# An antibody Fv against a Micrococcales VLRF1 release factor domain

The target, an Actinobacteria/chloroflexi VLRF1 release factor domain-containing protein: MTRCLEIAPERIGRWLDGFAERHDGARLTEEGAVVRAEGGDGAVAVGTSFPHDPLGVVLLRRGGYAVGLARDGRLTAHKCGTRYVQSRTAAGGWSQQRFARRRGNQADELVRAVSDHVLRLLPAGAGLRGMVVGGDRALVRDVLADPRLGHLVDLPRRELYDVPDPRLAVLQEAVRRGRAVWVDLDEPDTSG

The starting Fv: VH: QVQLVQSGAEVKKPGASVKVSCETSGYTFLDYTISWVRQAPGHGLEWMGWIKPYNGNTNYAQKLQGRVTMTTDTSTSTAYMELRSLRSDDTAVYYCARDISLLNVMAYWGQGTLVTVSS VL: DIQMTQSPSSVSASVGDRVTITCRASQGIDKKIAWFQHKPGKAPKLLIYALRILLSGVPSRFSGSGSGTDFTLTISSLQPEDFATYYCQQNYSTRYTFGQGTRLEIK

Here is the predicted structure of the unmutated complex.
């Protein structure tokens, strides 16, 4: 059956040995940027690495954000925050259309604030080689659409879909997950 | 296909330096570790060190600390190994080798570069 | 640094023979051992990774085994193209080391 695994880069050799033990040996083939292991029983593991360093990380949900720069798997700079707090919000009994426009303006302000943090922490001069993004896809897309962030657009990218509300621990976990070897494992039915 | 093409043979005097190049093609240069290995006449293989092009990190064999520098040029997809203060026992064939994606094992090798150190 | 000690230094054998080559590490290296074949005038060739994983294109007559500090390369039925020098190499440490080599010669 098919599974997706995240294996630490330093543990992939031990994992492959276990694969060989479970699946009657293994033969390794490099296919472009991925590594394919084929077991004697027909099991297949396809490992994809993400070795890009320095690594930029942007996690954004409506309830919070985290932005970080990682080198050698360690955060060297970060900013985490909660929902954007407006210091001077227009008050009162605006129409429903004005209220909907105000909520749209608050999302735009959040996007701009996070884009400012991204520019500050992940500038072109930092020499970034890859990105990990996660959270609300639309908000992250809007942040990365900022013209000042053009240096990030074509970088190799990993996406993390089920990220909890971002905070430092979540950001550190995203670095770990983003650097892992992602293994697609297809095993003969073991029912076990 | 993955190719590693090394610079040509060199003859050096003791005390000089040598810089061997390893031009790579057929893959994304920044994604793989490059190691350097040498073999002196009549001797076995000796690992010299590695460099990770994506962050510039290096690690050198203990006996070569202070005499070796490994660098890369990403614009030309080329790795370099410089050995300084050459001695006659540095006479060897020098190889570069690329790993298999984060597996830390040298799967693809250059053709070798003979460096002869003699008076 | 981790010392890798191979034995024997050389083996004389005939085509069709079963050959074993051993390698001992100075400390436990988990299963982080590789085996290389080296012929004069050519670059070394990786045969086996992570104890027993064969590289694509390596004949199935080659196998690796062992645990702890003691490891073995086996050629189950020697072929004419197998006469070469064989090296073990550890990558448990960030500073790799090779064994001294075992020369496999025609009897």
């Amino acid at each position: 059956m098919t599974r997706c695994l995240e294996i630490a880069p330093e543990r992939i050799g031990r994992w492959l040995d276990g694969f060989a033990e479970r699946h009657d040996g293994a033969r390794l083939t490099e296919e472009g940027a991925v590594v394919r292991a084929e077991g004697g029983d027909g099991a297949v593991a396809v490992g994809t690495s993400f070795p890009h360093d320095p690594l930029g990380v942007v996690l954004l949900r409506r309830g919070g954000y985290a932005v970080g720069l990682a080198r050698d798997g360690r955060l060297t700079a970060h900013k985490c925050g909660t929902r954007y707090v407006q210091s001077r919000t227009a008050a009162g009994g605006w129409s429903q259309q004005r209220f909907a426009r105000r909520r749209g303006n608050q999302a735009d302000e959040l996007v701009r604030a996070v884009s400012d943090h991204v520019l500050r922490l992940l500038p072109a001069g930092a020499g970034l080689r890859g990105m990990v993004v996660g959270g609300d896809r639309a908000l992250v897309r809007d942040v990365l659409a900022d013209p000042r962030l053009g240096h990030l657009v074509d970088l190799p990218r990993r996406e993390l879909y089920d990220v909890p509300d971002p905070r430092l621990a979540v950001l550190q976990e995203a670095v770990r997950r983003g650097r892992a070897v992602w293994v697609d494992l297809d095993e003969p039915d073991t029912s076990g | 296909q993955v190719q590693l093409v090394q610079s040509g043979a060199e003859v050096k005097k003791p005390g000089a330096s040598v810089k061997v190049s390893c031009e790579t093609s057929g893959y994304t240069f920044l994604d793989y570790t490059i190691s350097w290995v040498r073999q002196a006449p009549g001797h076995g293989l000796e690992w010299m060190g590695w460099i990770k092009p994506y962050n510039g990190n290096t690690n050198y064999a203990q006996k070569l600390q202070g005499r070796v520098t490994m660098t890369t040029d990403t614009s030309t997809s080329t790795a370099y190994m410089e050995l300084r203060s050459l001695r006659s026992d540095d006479t060897a064939v020098y190889y570069c080798a690329r790993d298999i994606s984060l597996l830390n094992v040298m799967a693809y090798w250059g053709q070798g570069t003979l460096v002869t150190v003699s008076s | 640094d981790i010392q890798m000690t191979q034995s024997p230094s050389s083996v004389s054998a005939s085509v069709g023979d079963r050959v074993t080559i051993t390698c001992r590490a100075s400390q436990g290296i988990d299963k982080k051992i590789a085996w290389f074949q080296h012929k004069p005038g050519k670059a070394p060739k990786l045969l086996i990774y992570a104890l027993r994983i064969l590289l694509s294109g390596v004949p199935s007559r080659f196998s690796g085994s062992g645990s702890g500090t003691d490891f073995t390369l086996t050629i189950s039925s020697l072929q004419p193209e197998d006469f070469a020098t064989y090296y073990c190499q550890q990558n448990y440490s960030t500073r790799y080391t090779f064994g001294q080599g075992t020369r496999l010669e025609i009897k």

## The site

Numbering is sequential along each chain. Binder residues carry HC or LC for heavy or light chain, and unprefixed residues are the target's. All structures and effects here come from computation, with nothing measured.

The site spans a helix bearing I12, L16, D17 and E21, a strand from A26 to E30, and loops around S49, D53 and R129. The LC faces the helix and bonds to the strand's backbone, while the HC reaches E30, I12 and the loops. Each candidate is built on the reference, the best design so far, and compared with it.

## The charged patches

The first candidate, HC Y32→L with HC Y54→K, is predicted to bind about as strongly as the reference. The leucine gives up a hydrogen bond to the G32 backbone. The lysine stays against D53 and gains a salt bridge to D72, but lies near the like-charged R179. Gains and losses may cancel, and neither mutation is kept.

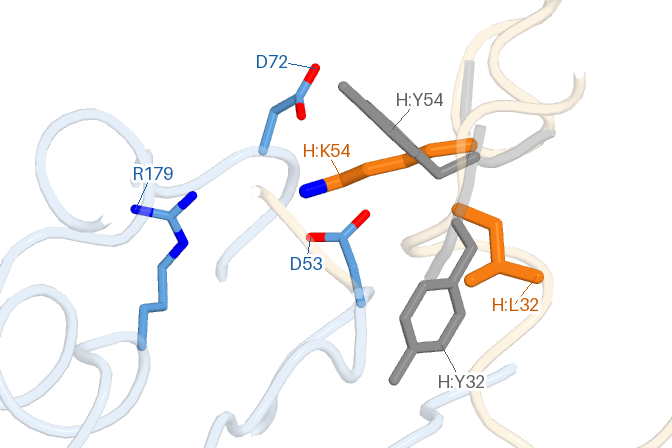
HC Y54→K and HC Y32→L near D53, D72 and R179, with the old binder laid onto the new pose, old side chains gray, new ones orange and target residues blue. Here and below, any dashes link polar atoms that lie close in one sampled model; the discussion ignores those that don't recur across predictions.

Modelling suggests that HC I100→E with LC K32→N greatly diminishes binding. HC I100 rests against E30 in the reference, while LC K32 only grazes E10. The candidate has no reliable pose to inspect, but placing a carboxylate beside E30 plausibly causes repulsion. Both mutations are dropped.

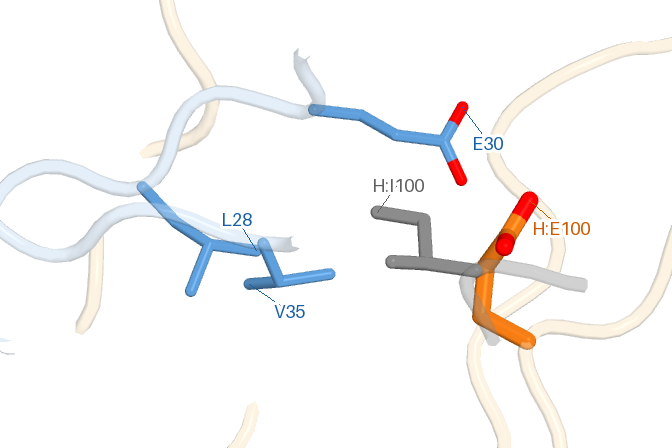
HC I100→E, laid onto the earlier design's pose, with L28, E30 and V35.

For LC D30→Q with LC R52→Y, the computed comparison comes out worse. The glutamine gives up a salt bridge to R14. The tyrosine lies against E21 and bonds to the A26 backbone, but cannot replace the arginine's bridges to D17 and E21. Weaker charge pairing along the helix may be the cost, and the reference stands.

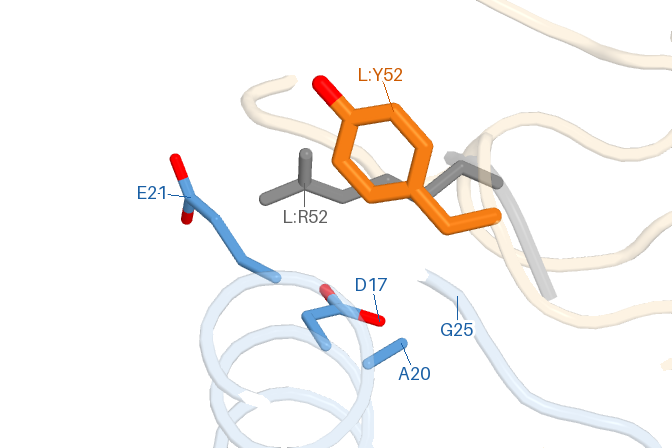
LC R52→Y with D17, A20, E21 and G25.

## CDR-H3 between E30 and S49

The candidate with HC L102→N and LC K31→R is predicted to bind the target better. The leucine sat against P9, S49 and P51; the asparagine keeps P9 and hydrogen-bonds to S49, whose hydroxyl suits a polar partner. The arginine preserves the salt bridge to D17. Their separate contributions are unknown, and both enter the reference.

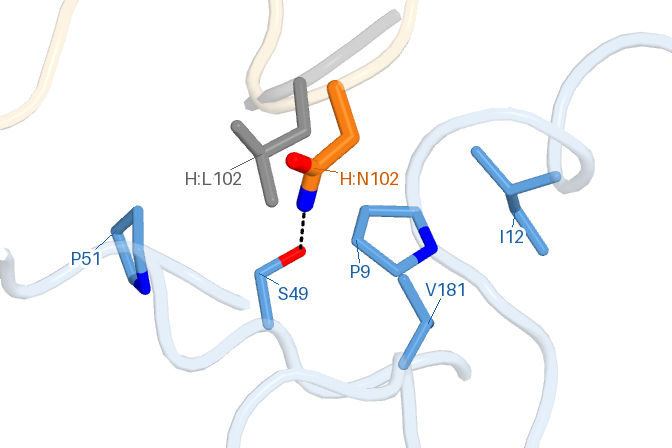
HC L102→N with P9, I12, S49, P51 and V181.

HC S101→N with LC N91→L seems to enhance predicted affinity. The mutated residues' contacts do not explain this: HC 101 trades a hydrogen bond to S49 for glancing contacts, and LC 91 has no lasting target contact either way. Elsewhere, HC N102 reaches I12, LC A50 meets D17 and LC R52 meets G25, suggesting an indirect adjustment. Both mutations carry forward.

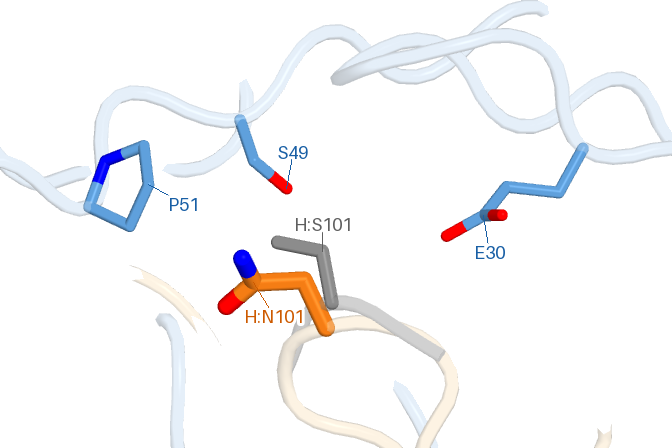
HC S101→N with E30, S49 and P51.

With HC Y54→K and HC I100→W, predicted binding is far weaker than the reference's. The lysine exchanges contacts with D53 and D72 for a hydrogen bond to the P51 backbone. The tryptophan spreads over L28, T29 and E30, hydrogen-bonding to the last, but the bond from HC N102 to S49 and the bridge from HC D31 to R129 disappear. Since the lysine was tolerated in an earlier pairing, the bulky indole is the likelier cause. Neither is kept.

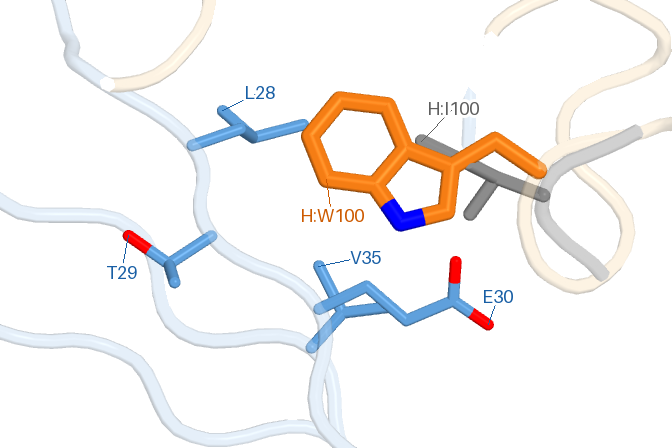
HC I100→W with L28, T29, E30 and V35.

## CDR-L2 and the heavy-chain rim

LC Y49→E with LC I53→R is estimated to reduce binding sharply. In the reference, LC Y49 covers G13 and LC I53 nestles among L16, A20 and L28. No dependable pose emerges, though charges would be expected to suit this nonpolar surface poorly. The pair is discarded.

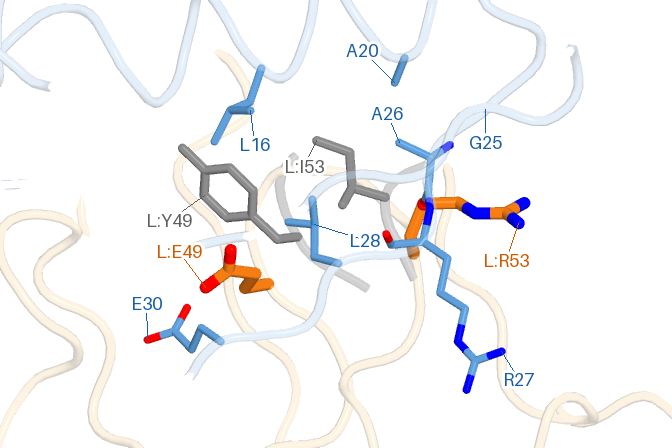
LC I53→R and LC Y49→E with target residues including L16, A20, L28 and E30.

HC Y32→K with LC R52→H comes out roughly equivalent in the calculation. The lysine keeps the bond to the G32 backbone and adds a salt bridge to E30. The histidine shifts from G25 to A20 and E21 and bonds to the A26 backbone, while LC L54 loses its packing against R27. The added contacts bring no evident net gain, so the reference is unchanged.

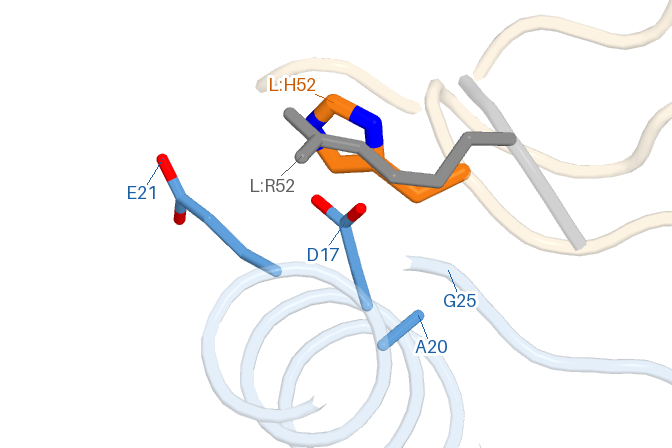
LC R52→H with D17, A20, E21 and G25.

The HC Y32→W and HC Y54→F candidate is predicted to bind much worse. The reference tyrosines hydrogen-bond to the G32 backbone and to D72, respectively, and the candidate's pose is uncertain. Losing the hydroxyls is an incomplete explanation, since the first candidate also lacked both; tryptophan's bulk or the lack of any polar partner for D72 may matter. Both are dropped.

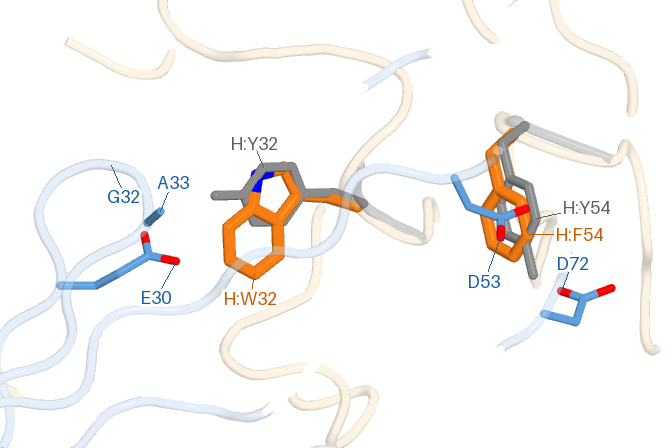
HC Y54→F and HC Y32→W, laid onto the earlier design's pose, with E30, G32, A33, D53 and D72.

HC Y108→M with LC S56→H appears to lower computed affinity. The histidine retains the serine's backbone bond to L28 and contact with T29, whereas the methionine loses the tyrosine's hydrogen bond to E30. That loss is a plausible cause, though contacts with I12, D17 and G25 also lapse elsewhere. Neither mutation is retained.

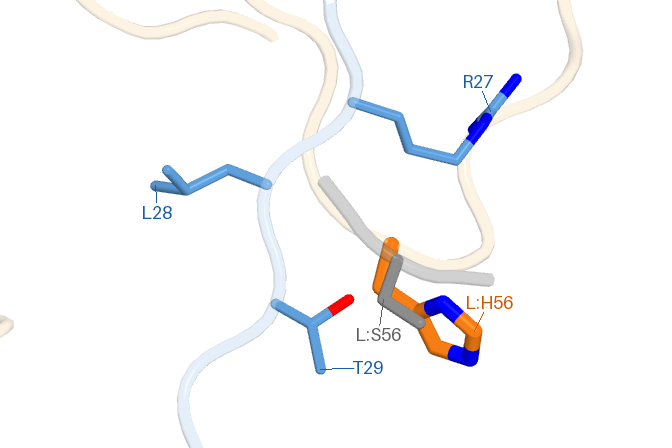
LC S56→H with R27, L28 and T29.

## The helix face and its neighbors

For HC L103→R with LC R31→L, modelled binding falls far below the reference. The new arginine leaves the I12 and L16 patch for G13 and a salt bridge to D17, while the new leucine gives up its own D17 bridge and rests on E21. CDR-H1 also loses contacts with R129 and G32. Exchanging nonpolar and charged roles appears to unseat the Fv, and the pair is set aside.

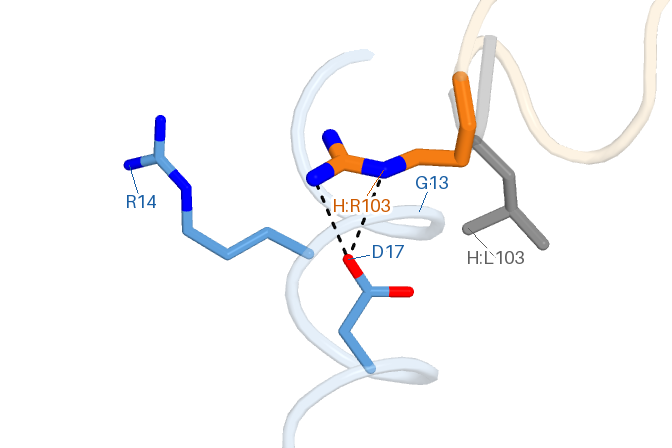
HC L103→R with G13, R14 and D17, the old binder laid onto the new pose.

HC L103→F with LC I53→L is estimated to weaken binding severely. The reference residues share L16, with HC L103 also touching I12 and LC I53 touching A20 and L28. Both replacements are hydrophobic, yet no trustworthy pose results, suggesting that shape matters at one or both positions. The reference stands.

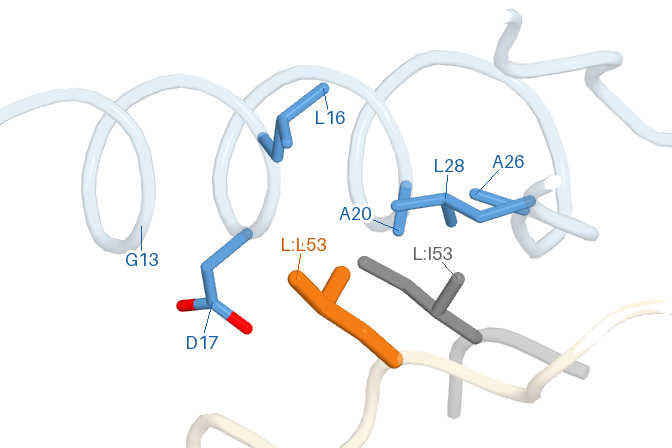
LC I53→L with G13, L16, D17, A20, A26 and L28.

HC D99→N with HC N101→I compares favorably with the reference in the prediction. HC 99 only brushes E30 before and after, but removing its charge may ease repulsion. The isoleucine turns glancing contacts into packing against P51 and a hydrogen bond from its backbone to E30. HC I100 also reaches L28 and LC R52 bridges to E21, although HC N102 leaves I12. Both mutations are adopted.

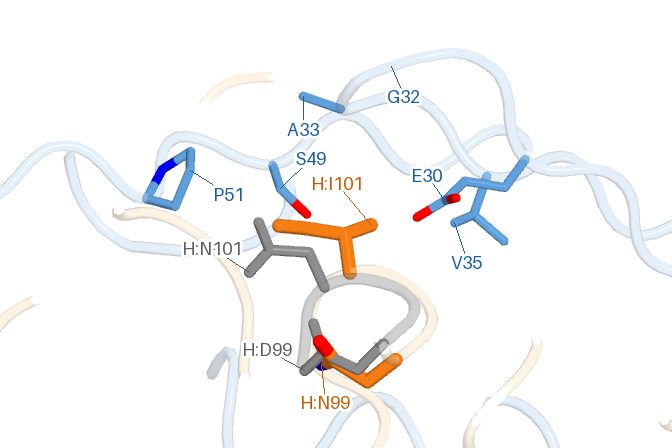
HC N101→I and HC D99→N with E30, G32, A33, V35, S49 and P51.

The LC Y49→L and LC R52→K candidate is expected to bind about as well as the reference. The leucine loses contact with G13. The lysine keeps the E21 salt bridge and A26 backbone bond but relinquishes D24 and G25. Those lost contacts look dispensable, but with no gain, neither mutation is kept.

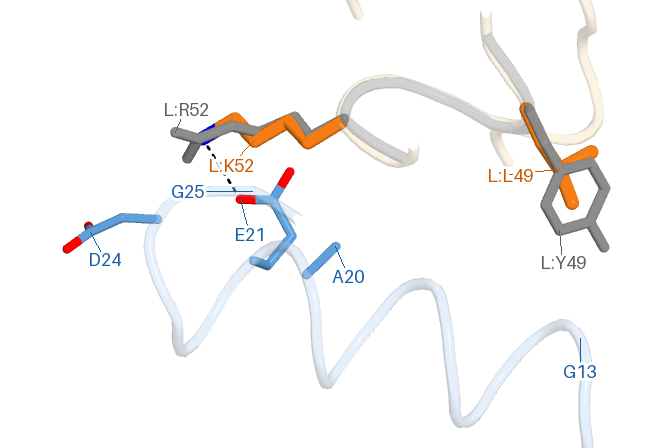
LC R52→K and LC Y49→L with G13, A20, E21, D24 and G25.

## The assembled interface

The best design carries HC D99→N, HC S101→I, HC L102→N, LC K31→R and LC N91→L. It has a confidently modelled interface and is predicted to bind far better than the start.

Its sequence: VH: QVQLVQSGAEVKKPGASVKVSCETSGYTFLDYTISWVRQAPGHGLEWMGWIKPYNGNTNYAQKLQGRVTMTTDTSTSTAYMELRSLRSDDTAVYYCARNIINLNVMAYWGQGTLVTVSS VL: DIQMTQSPSSVSASVGDRVTITCRASQGIDRKIAWFQHKPGKAPKLLIYALRILLSGVPSRFSGSGSGTDFTLTISSLQPEDFATYYCQQLYSTRYTFGQGTRLEIK

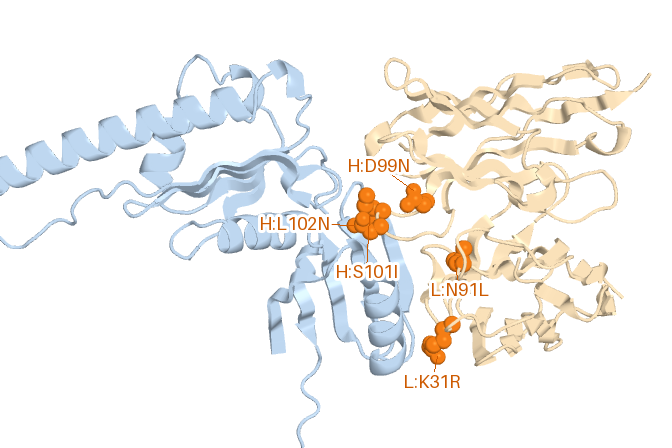
The final complex, target pale blue and binder pale orange, with side chains that differ from the start as orange spheres.

All mutations were made in pairs, so preferences at single positions are inferences. The predictions favor a closely fitted aliphatic center: HC L103 and LC I53 over I12, L16, A20 and L28, with HC I100 against L28 and E30. Beside it, they favor isoleucine at HC 101 against P51 and a small polar side chain at HC 102 for S49.

E30 pairs with the positive HC R98 and the hydroxyl of HC Y108, with a neutral HC 99 nearby. Along the helix, basic LC R31 meets D17 and E21 and acidic LC D30 meets R14, while LC 52, 54, 55, 56 and 58 make backbone-mediated bonds to the A26–L28 strand. HC 32, HC 54, LC 49 and LC 52 tolerate some substitutions. The predictions argue against acids beside E30, charges on the nonpolar patch, larger aromatics at HC 32, 100 or 103, and assuming that even a conservative swap in the center will fit.